Student: The target is a pentapeptide repeat-containing protein from Thermogemmatispora, or possibly one domain of it: MIFYSLPSPDLQAQILAHERWLQSQGRAGRRLVLRQADLHELDLSGSGLTDAQLQACNLSRSLLEEAWLEGADLTGSRLEEADLLRAHAAGACFVQASLDEARLSGADCSRACLRQASLRRLEGISTDFWASDLREANLSGATLDQANLRQARLEAANLTGARLKEADLTGARLWRARLQGAQGLETVRVEWIDIGEDGQPQLLHGEQARRWLLAAASS

The starting design is a 63-residue minibinder: MPTTEQELINSAKRIIGALEAVLKTPPGSPDYEIQKEWLAKQIKNFKKRYKRYLKEQKEAAKQ

The two are predicted to dock like this:
């Protein structure tokens, strides 16, 4: 049970100025630049944070439902238990961010950079990770049912114990990915995958791809 | 995942909270004007959720 506070008037003013900055193409308002700010447990739902600088901020347990985060820089930020239901995060940067136990269900994270992010026990039903960079991300125990992982970079990602029922892994890059205990792989869409080291593709198609995934989950 | 109806109800409760903040702030202060603008934004977000709800009702009725 999480209660969300209204942002302070000062923070409200800063976000409103950022939205004017976006709408005016920089002629009015001011871009939001916050570092190491405490933004936990706030109602930021629907906020226009496109291209905002939010590095190393504490957004844990905040409401970001339907927030606009395209191109936002959340490098090193804490988003544990944050609610990002249907957020618009295409191309956002979550490098080294923590999204442990966050909800990303229905969010657009296409082309997002999640390198080295922690996403343990993520609730990610139907999340769009198309062409995202998940290299070295920790997705252990995540629920990724129906997620779009087409073309995702999952090299060295930890998917131990993840649920992937009806996910789409077509075109994913999985060199050194850990899949022990992953569930639902018999149902995934996987027309092909690449299990080769960077620069040396090793493509598996059709049943070969599925057999590889099932074997990796059973190891 | 909450239903679109439940999301509308929750959004309405948040609008009430934002309105209460406006009413507790002295009129004419800078915070008063800021919070009024923030409230208007929350109402706009509610309208978007309501539009989505109506779209889902139309799609369900086609089935």
């Amino acid at each position: 049970m999480i209660f969300y506070s209204l942002p302070s008037p000062d923070l409200q003013a800063q976000i409103l100025a950022h939205e004017r900055w976006l709408q005016s193409q920089g002629r009015a308002g001011r871009r939001l630049v916050l570092r190491q700010a405490d933004l936990h447990e706030l109602d930021l739902s629907g906020s226009g944070l496109t291209d905002a600088q939010l590095q190393a901020c504490n957004l844990s347990r905040s409401l970001l439902e339907e927030a606009w985060l395209e191109g936002a820089d959340l490098t090193g930020s804490r988003l544990e238990e944050a609610d990002l239901l249907r957020a618009h995060a295409a191309g956002a940067c979550f490098v080294q961010a923590s999204l442990d136990e966050a909800r990303l269900s229905g969010a657009d994270c296409s082309r997002a950079c999640l390198r080295q992010a922690s996403l343990r026990r993520l609730e990610g039903i139907s999340t769009d990770f198309w062409a995202s960079d998940l290299r070295e991300a920790n997705l252990s125990g995540a629920t990724l049912d129906q997620a779009n992982l087409r073309q995702a970079r999952l090299e060295a990602a930890n998917l131990t114990g993840a649920r992937l029922k009806e996910a789409d892994l077509t075109g994913a890059r999985l060199w050194r990915a850990r899949l022990q205990g992953a569930q639902g792989l018999e149902t995934v869409r996987v027309e092909w995958i690449d299990i080769g080291e960077d620069g040396q593709p090793q493509l598996l198609h059709g049943e070969q791809a599925r057999r590889w995934l099932l074997a990796a989950a059973s190891s | 995942m909450p239903t679109t109806e439940q999301e509308l109800i929750n959004s309405a409760k948040r609008i009430i909270g934002a309105l209460e903040a406006v009413l507790k702030t002295p009129p004419g202060s800078p915070d008063y004007e800021i919070q009024k603008e923030w409230l208007a934004k929350q109402i706009k977000n509610f309208k978007k959720r309501y539009k989505r709800y109506l779209k889902e009702q139309k799609e369900a009725a086609k089935q």

Where do they meet?

Tutor: The binder's two helices face a target helix bearing Pro9, Gln12, Leu16 and Glu19, and loops bearing Asp43, Glu65, Glu66 and Arg86. All structures and changes in binding here come from prediction, not experiment.

Student: What does E7D do in the binder's first helix?

Tutor: Predicted affinity rises sharply, making this the current lead. Glu7 forms a salt bridge with the target's Arg86 but sits near the like-charged Glu65. The shorter Asp7 stays near Glu65 and loses the bridge in this model. Elsewhere, binder Arg49 gains a bridge to Glu66, while binder Asn45 loses a backbone hydrogen bond to Ser45. These shifts hardly explain so large a gain.

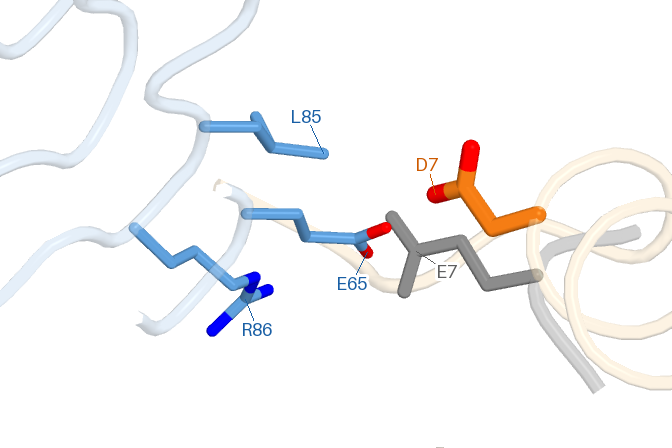
E7D beside target Glu65, Leu85 and Arg86, with the old side chain gray, the new one orange and target residues blue. Only one of the repeated predictions is pictured each time, with dashes for its possible hydrogen bonds; the description keeps to bonds found in a majority of the models.

Student: And W38D, in the second helix?

Tutor: It ranks far lower. Trp38 rests against the target's Pro7, Gln12, Ile15 and Leu16, and with aspartate the binder cannot be placed reliably. A small, charged group probably covers this largely nonpolar patch poorly.

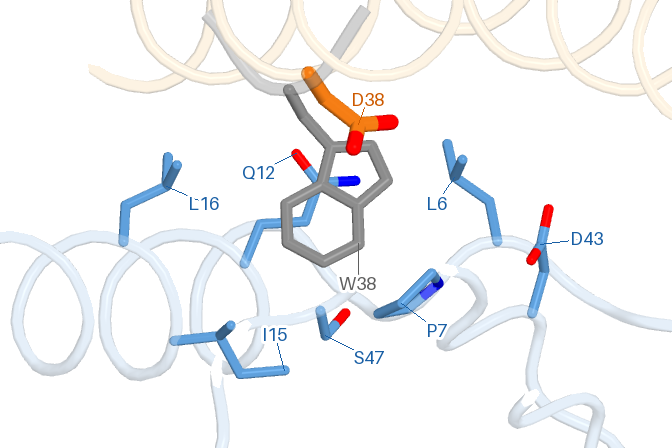
W38D laid onto the earlier pose, near target Pro7, Gln12, Ile15 and Leu16.

Student: What about T3M, in the binder's opening loop?

Tutor: This mutant is expected to be a stronger binder and becomes the current lead. Thr3 only grazes the target's Arg86, whereas the longer, flexible methionine lies against it. Binder Arg14 also gains a hydrogen bond to Ser45, and Asp7 bridges to Arg86 in this lead.

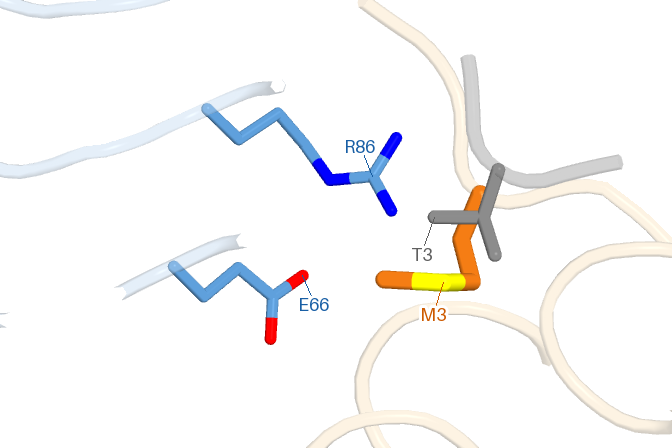
T3M with target Glu66 and Arg86.

Student: How does E20K fare?

Tutor: It ranks lower. Neither glutamate nor lysine at this first-helix position keeps steady contact with the target, so the contacts leave the drop unexplained.

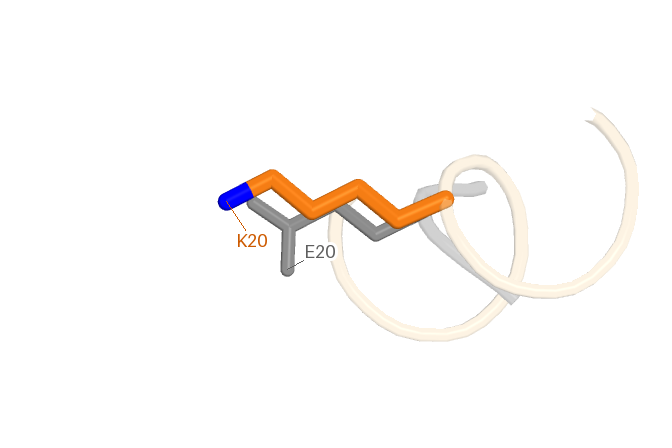
E20K, with no target residue close enough to draw.

Student: Suppose we make D7G.

Tutor: Predicted affinity falls steeply, and the binding arrangement becomes uncertain. Glycine has no carboxylate to pair with the target's Arg86, and its flexibility may also unsettle the helix.

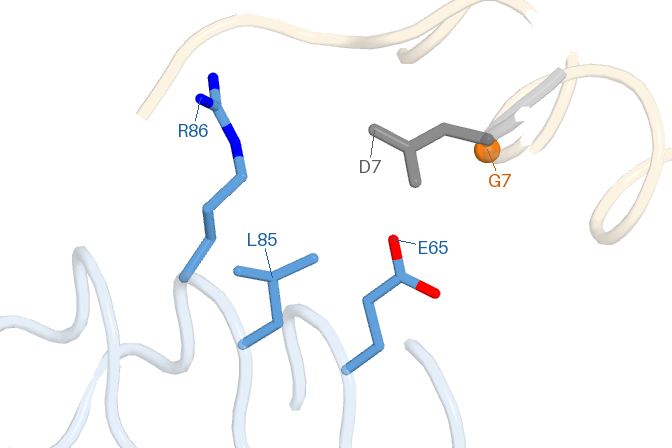
D7G near target Glu65, Leu85 and Arg86.

Student: And D7K?

Tutor: It is expected to be a much weaker binder, with no dependable placement. Lysine could in principle complement the target's Glu65, but it replaces Arg86's salt-bridge partner with a like charge. I infer that suiting Arg86 matters more here.

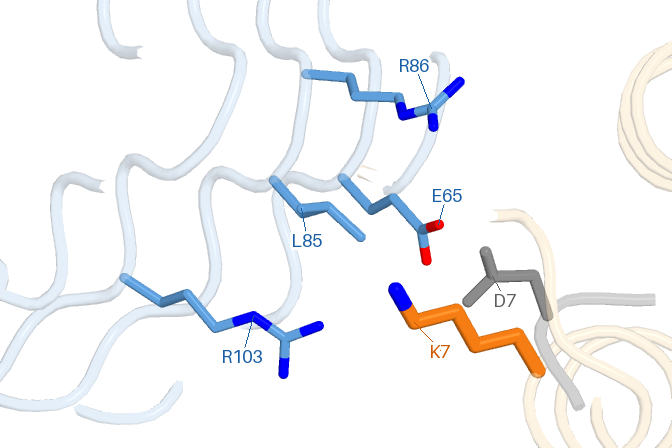
D7K among target Glu65, Leu85, Arg86 and Arg103.

Student: What comes of R49Y, in the second helix?

Tutor: It ranks about the same, so the current lead stays. Tyrosine gives up arginine's salt bridge with the target's Glu66 but still leans on that residue. Binder Arg14 trades contact with Leu63 for Ser45, and Met1 leaves Leu85. The bridge appears replaceable.

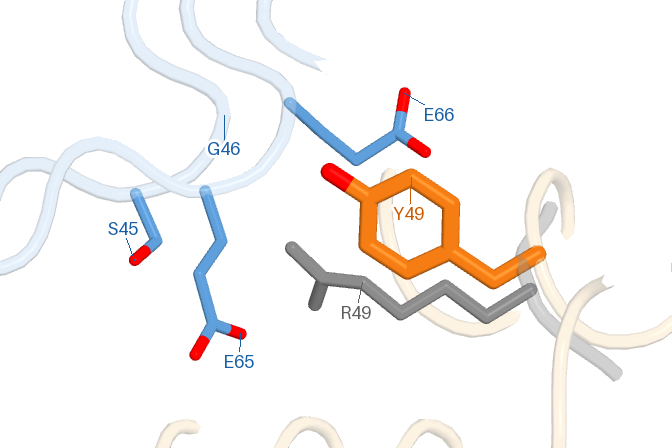
R49Y with target Ser45, Gly46, Glu65 and Glu66.

Student: What about D7M+I34H together?

Tutor: The pair ranks far lower and yields no trustworthy arrangement. Methionine removes the charge facing the target's Arg86, while histidine puts a polar ring where Ile34 fits against Pro9, Gln12 and Ala13. Either could hurt, and this mutant cannot separate them.

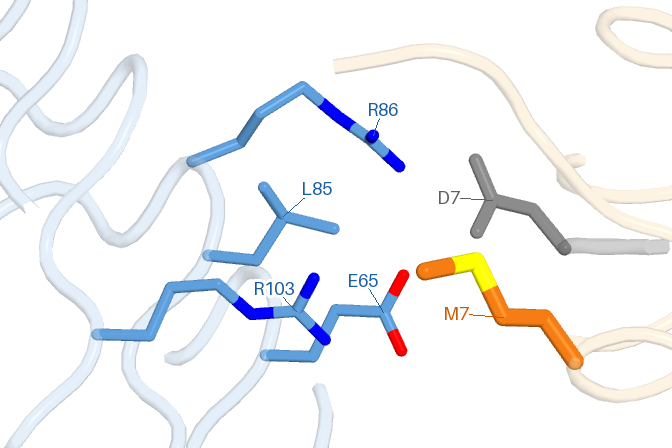
The D7M edit near target Glu65, Leu85, Arg86 and Arg103.

Student: And R49L?

Tutor: Predicted affinity falls. Like tyrosine, leucine touches the target's Glu66 without a salt bridge, and Arg14 and Met1 shift similarly. Binder Gln35 also slips off Pro9, while Lys41 reaches Ser47. Perhaps this acidic spot prefers a long side chain with a polar tip, which arginine and tyrosine share.

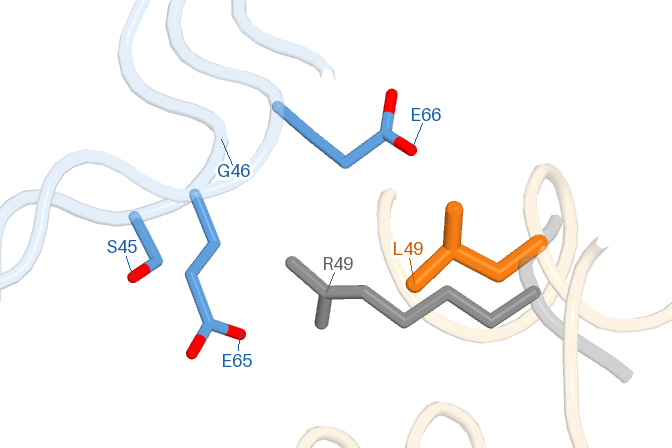
R49L with target Ser45, Gly46, Glu65 and Glu66.

Student: How does R14Q+R49E do?

Tutor: It is expected to be a far weaker binder. Arg14, in the first helix, bridges to the target's Asp43 and Glu65, hydrogen-bonds to Ser45 and touches Leu63. Glutamine keeps only a contact with Asp43. Glu49 loses Glu66 and brings negative charge near Glu65, though binder Lys41 picks up Leu16. Both edits take positive charge from an acidic surface, and their shares of the loss are unknown.

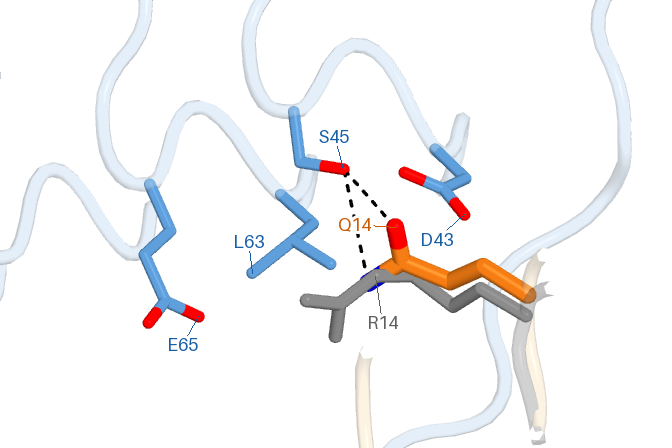
The R14Q edit with target Asp43, Ser45, Leu63 and Glu65.

Student: What happens with W38A?

Tutor: It ranks much lower, and the binder's position is unresolved. Alanine is uncharged, so aspartate's charge is unlikely to be the whole story at this position. A methyl group cannot span the target surface from Pro7 to Leu16.

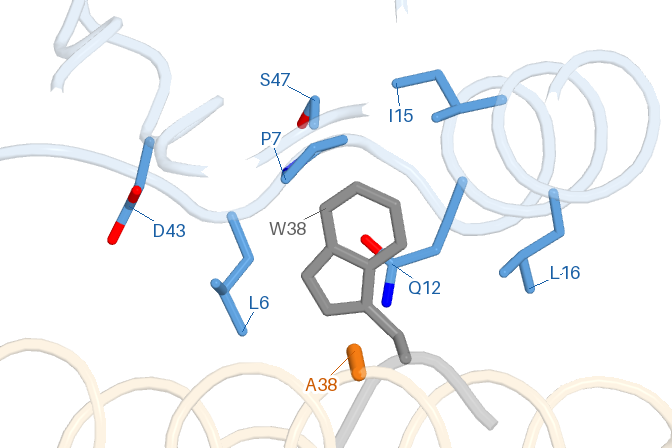
W38A facing target Pro7, Gln12, Ile15 and Leu16.

Student: And W38L?

Tutor: Predicted affinity again falls a long way, without a reliable pose. Leucine is hydrophobic but smaller than tryptophan, and not flat. All three replacements suggest that the patch around the target's Ile15 and Leu16 needs the broad ring.

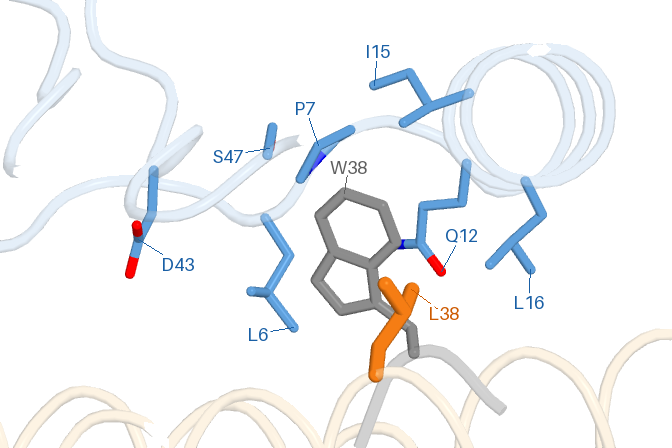
W38L facing target Pro7, Gln12, Ile15 and Leu16.

Student: What does M3I do?

Tutor: The ranking is essentially unchanged, and Met3 stays. Isoleucine merely brushes the target's Glu66 and Arg86. Binder Arg14 loses its hydrogen bond to Ser45, and Arg49 nears the like-charged Arg86. So the contacts gained with methionine may not be what lifts it above threonine, and a larger nonpolar side chain may suffice.

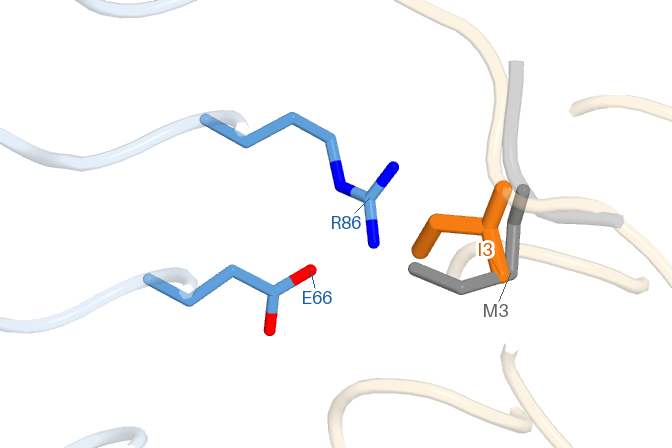
M3I beside target Glu66 and Arg86.

Student: What about E37A+R49Y?

Tutor: This mutant ranks higher, and both edits enter the current lead. In the second helix, Glu37 touches the target's Leu16 and bridges to Arg20, while alanine scarcely reaches Leu16. Tyr49 rests on Glu66 without a bridge, as before, and Gln35 loosens from Pro9. Since R49Y alone is neutral, the gain probably comes from E37A or from the combination. Alanine favors helices and removes a charge beside Leu16, but the contacts themselves do not explain the result.

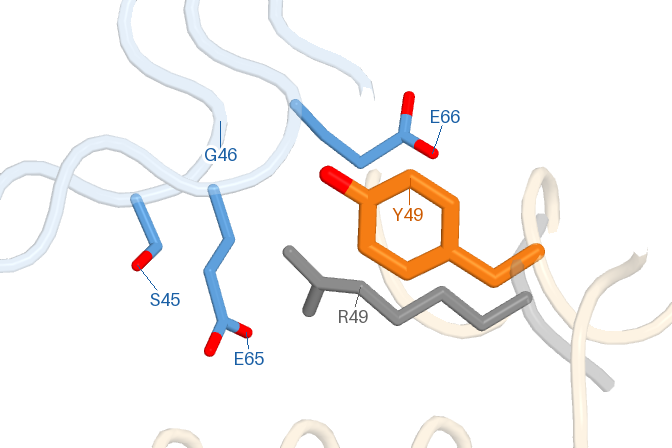
The R49Y edit with target Ser45, Gly46, Glu65 and Glu66.

Student: And Q35Y, in the same helix?

Tutor: Predicted affinity holds about level, so Gln35 stays. Glutamine only skims the target's Pro9 and Gln12, whereas the tyrosine ring lies against both, and binder Ala37 settles onto Leu16. More contact need not mean a better prediction.

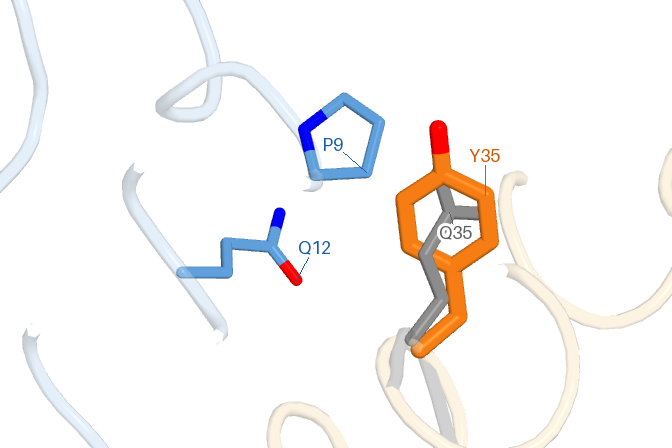
Q35Y beside target Pro9 and Gln12.

Student: How does R52K compare?

Tutor: It ranks much the same and is not carried forward. Late in the second helix, lysine keeps arginine's salt bridge with the target's Glu66 and its closeness to the like-charged Arg86. Either positive group seems to serve.

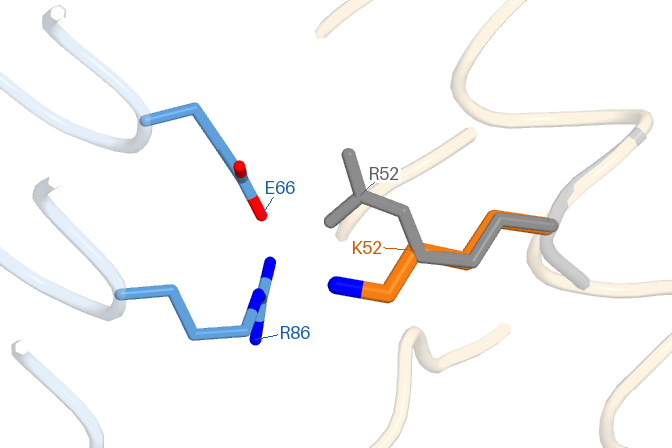
R52K with target Glu66 and Arg86.

Student: What about I34L?

Tutor: It is expected to be a much weaker binder, and the prediction cannot settle on a placement. Leucine matches isoleucine in size and oiliness but branches farther from the backbone. That suggests shape governs the fit against the target's Pro9, Gln12 and Ala13.

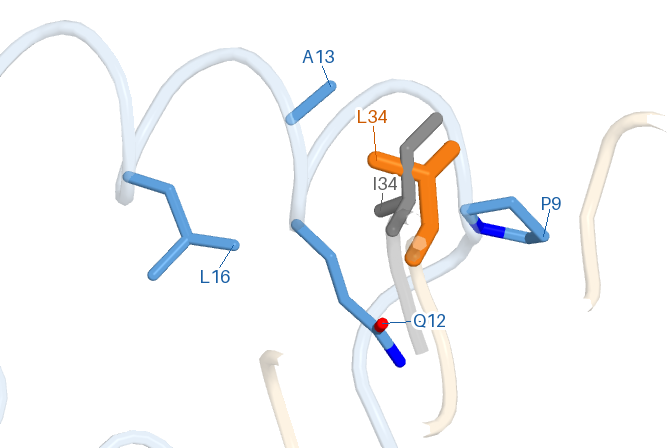
I34L near target Pro9, Gln12, Ala13 and Leu16.

Student: And K44R?

Tutor: Predicted affinity is about unchanged, and the lead keeps lysine. Lys44, in the second helix, just grazes the target's Gln23, and arginine finds no lasting contact, so little seems to be at stake.

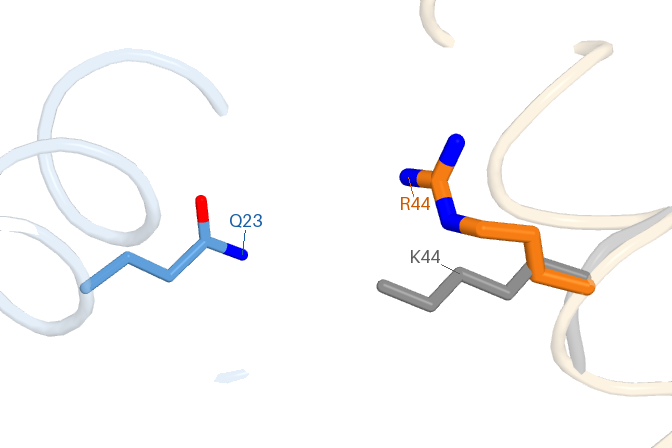
K44R near target Gln23.

Student: Which design comes out best overall?

Tutor: The one carrying T3M+E7D+E37A+R49Y, which ranks far above the start and has a confidently predicted interface: MPMTEQDLINSAKRIIGALEAVLKTPPGSPDYEIQKAWLAKQIKNFKKYYKRYLKEQKEAAKQ

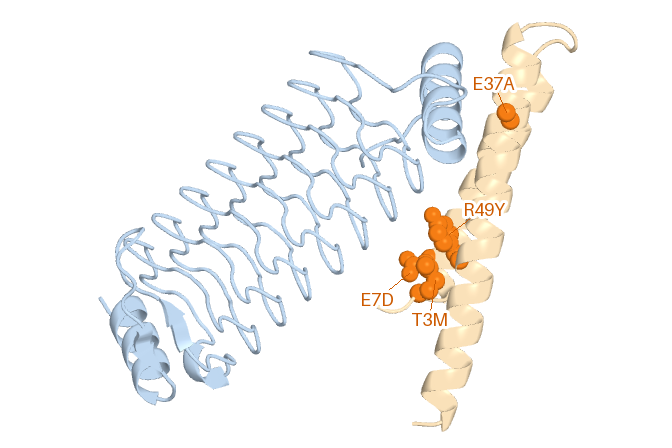
The whole final complex, with the target pale blue, the binder pale orange and the side chains that differ from the start as orange spheres.

Student: So what does this target want from a binder?

Tutor: Against the target's helix, the predictions favor nonpolar side chains of particular shape: Trp38 across Pro7, Gln12, Ile15 and Leu16, and Ile34 against Pro9, Gln12 and Ala13. Nearby, binder Lys41 pairs with Glu19, though no mutant tests it.

At the target's loops, they favor a short acid, Asp7, facing Arg86, with methionine or isoleucine at binder position 3. Arg14 bridges Asp43 and Glu65, although it is never edited alone. Beside Glu66, binder position 49 accepts arginine or tyrosine, and position 52 arginine or lysine. Ala37 is favored in company with Tyr49.

The predictions argue against shrinking Trp38, reshaping Ile34, removing the acid at position 7, placing leucine at 49 or lysine at 20, and stripping the positive charges at 14 and 49 together.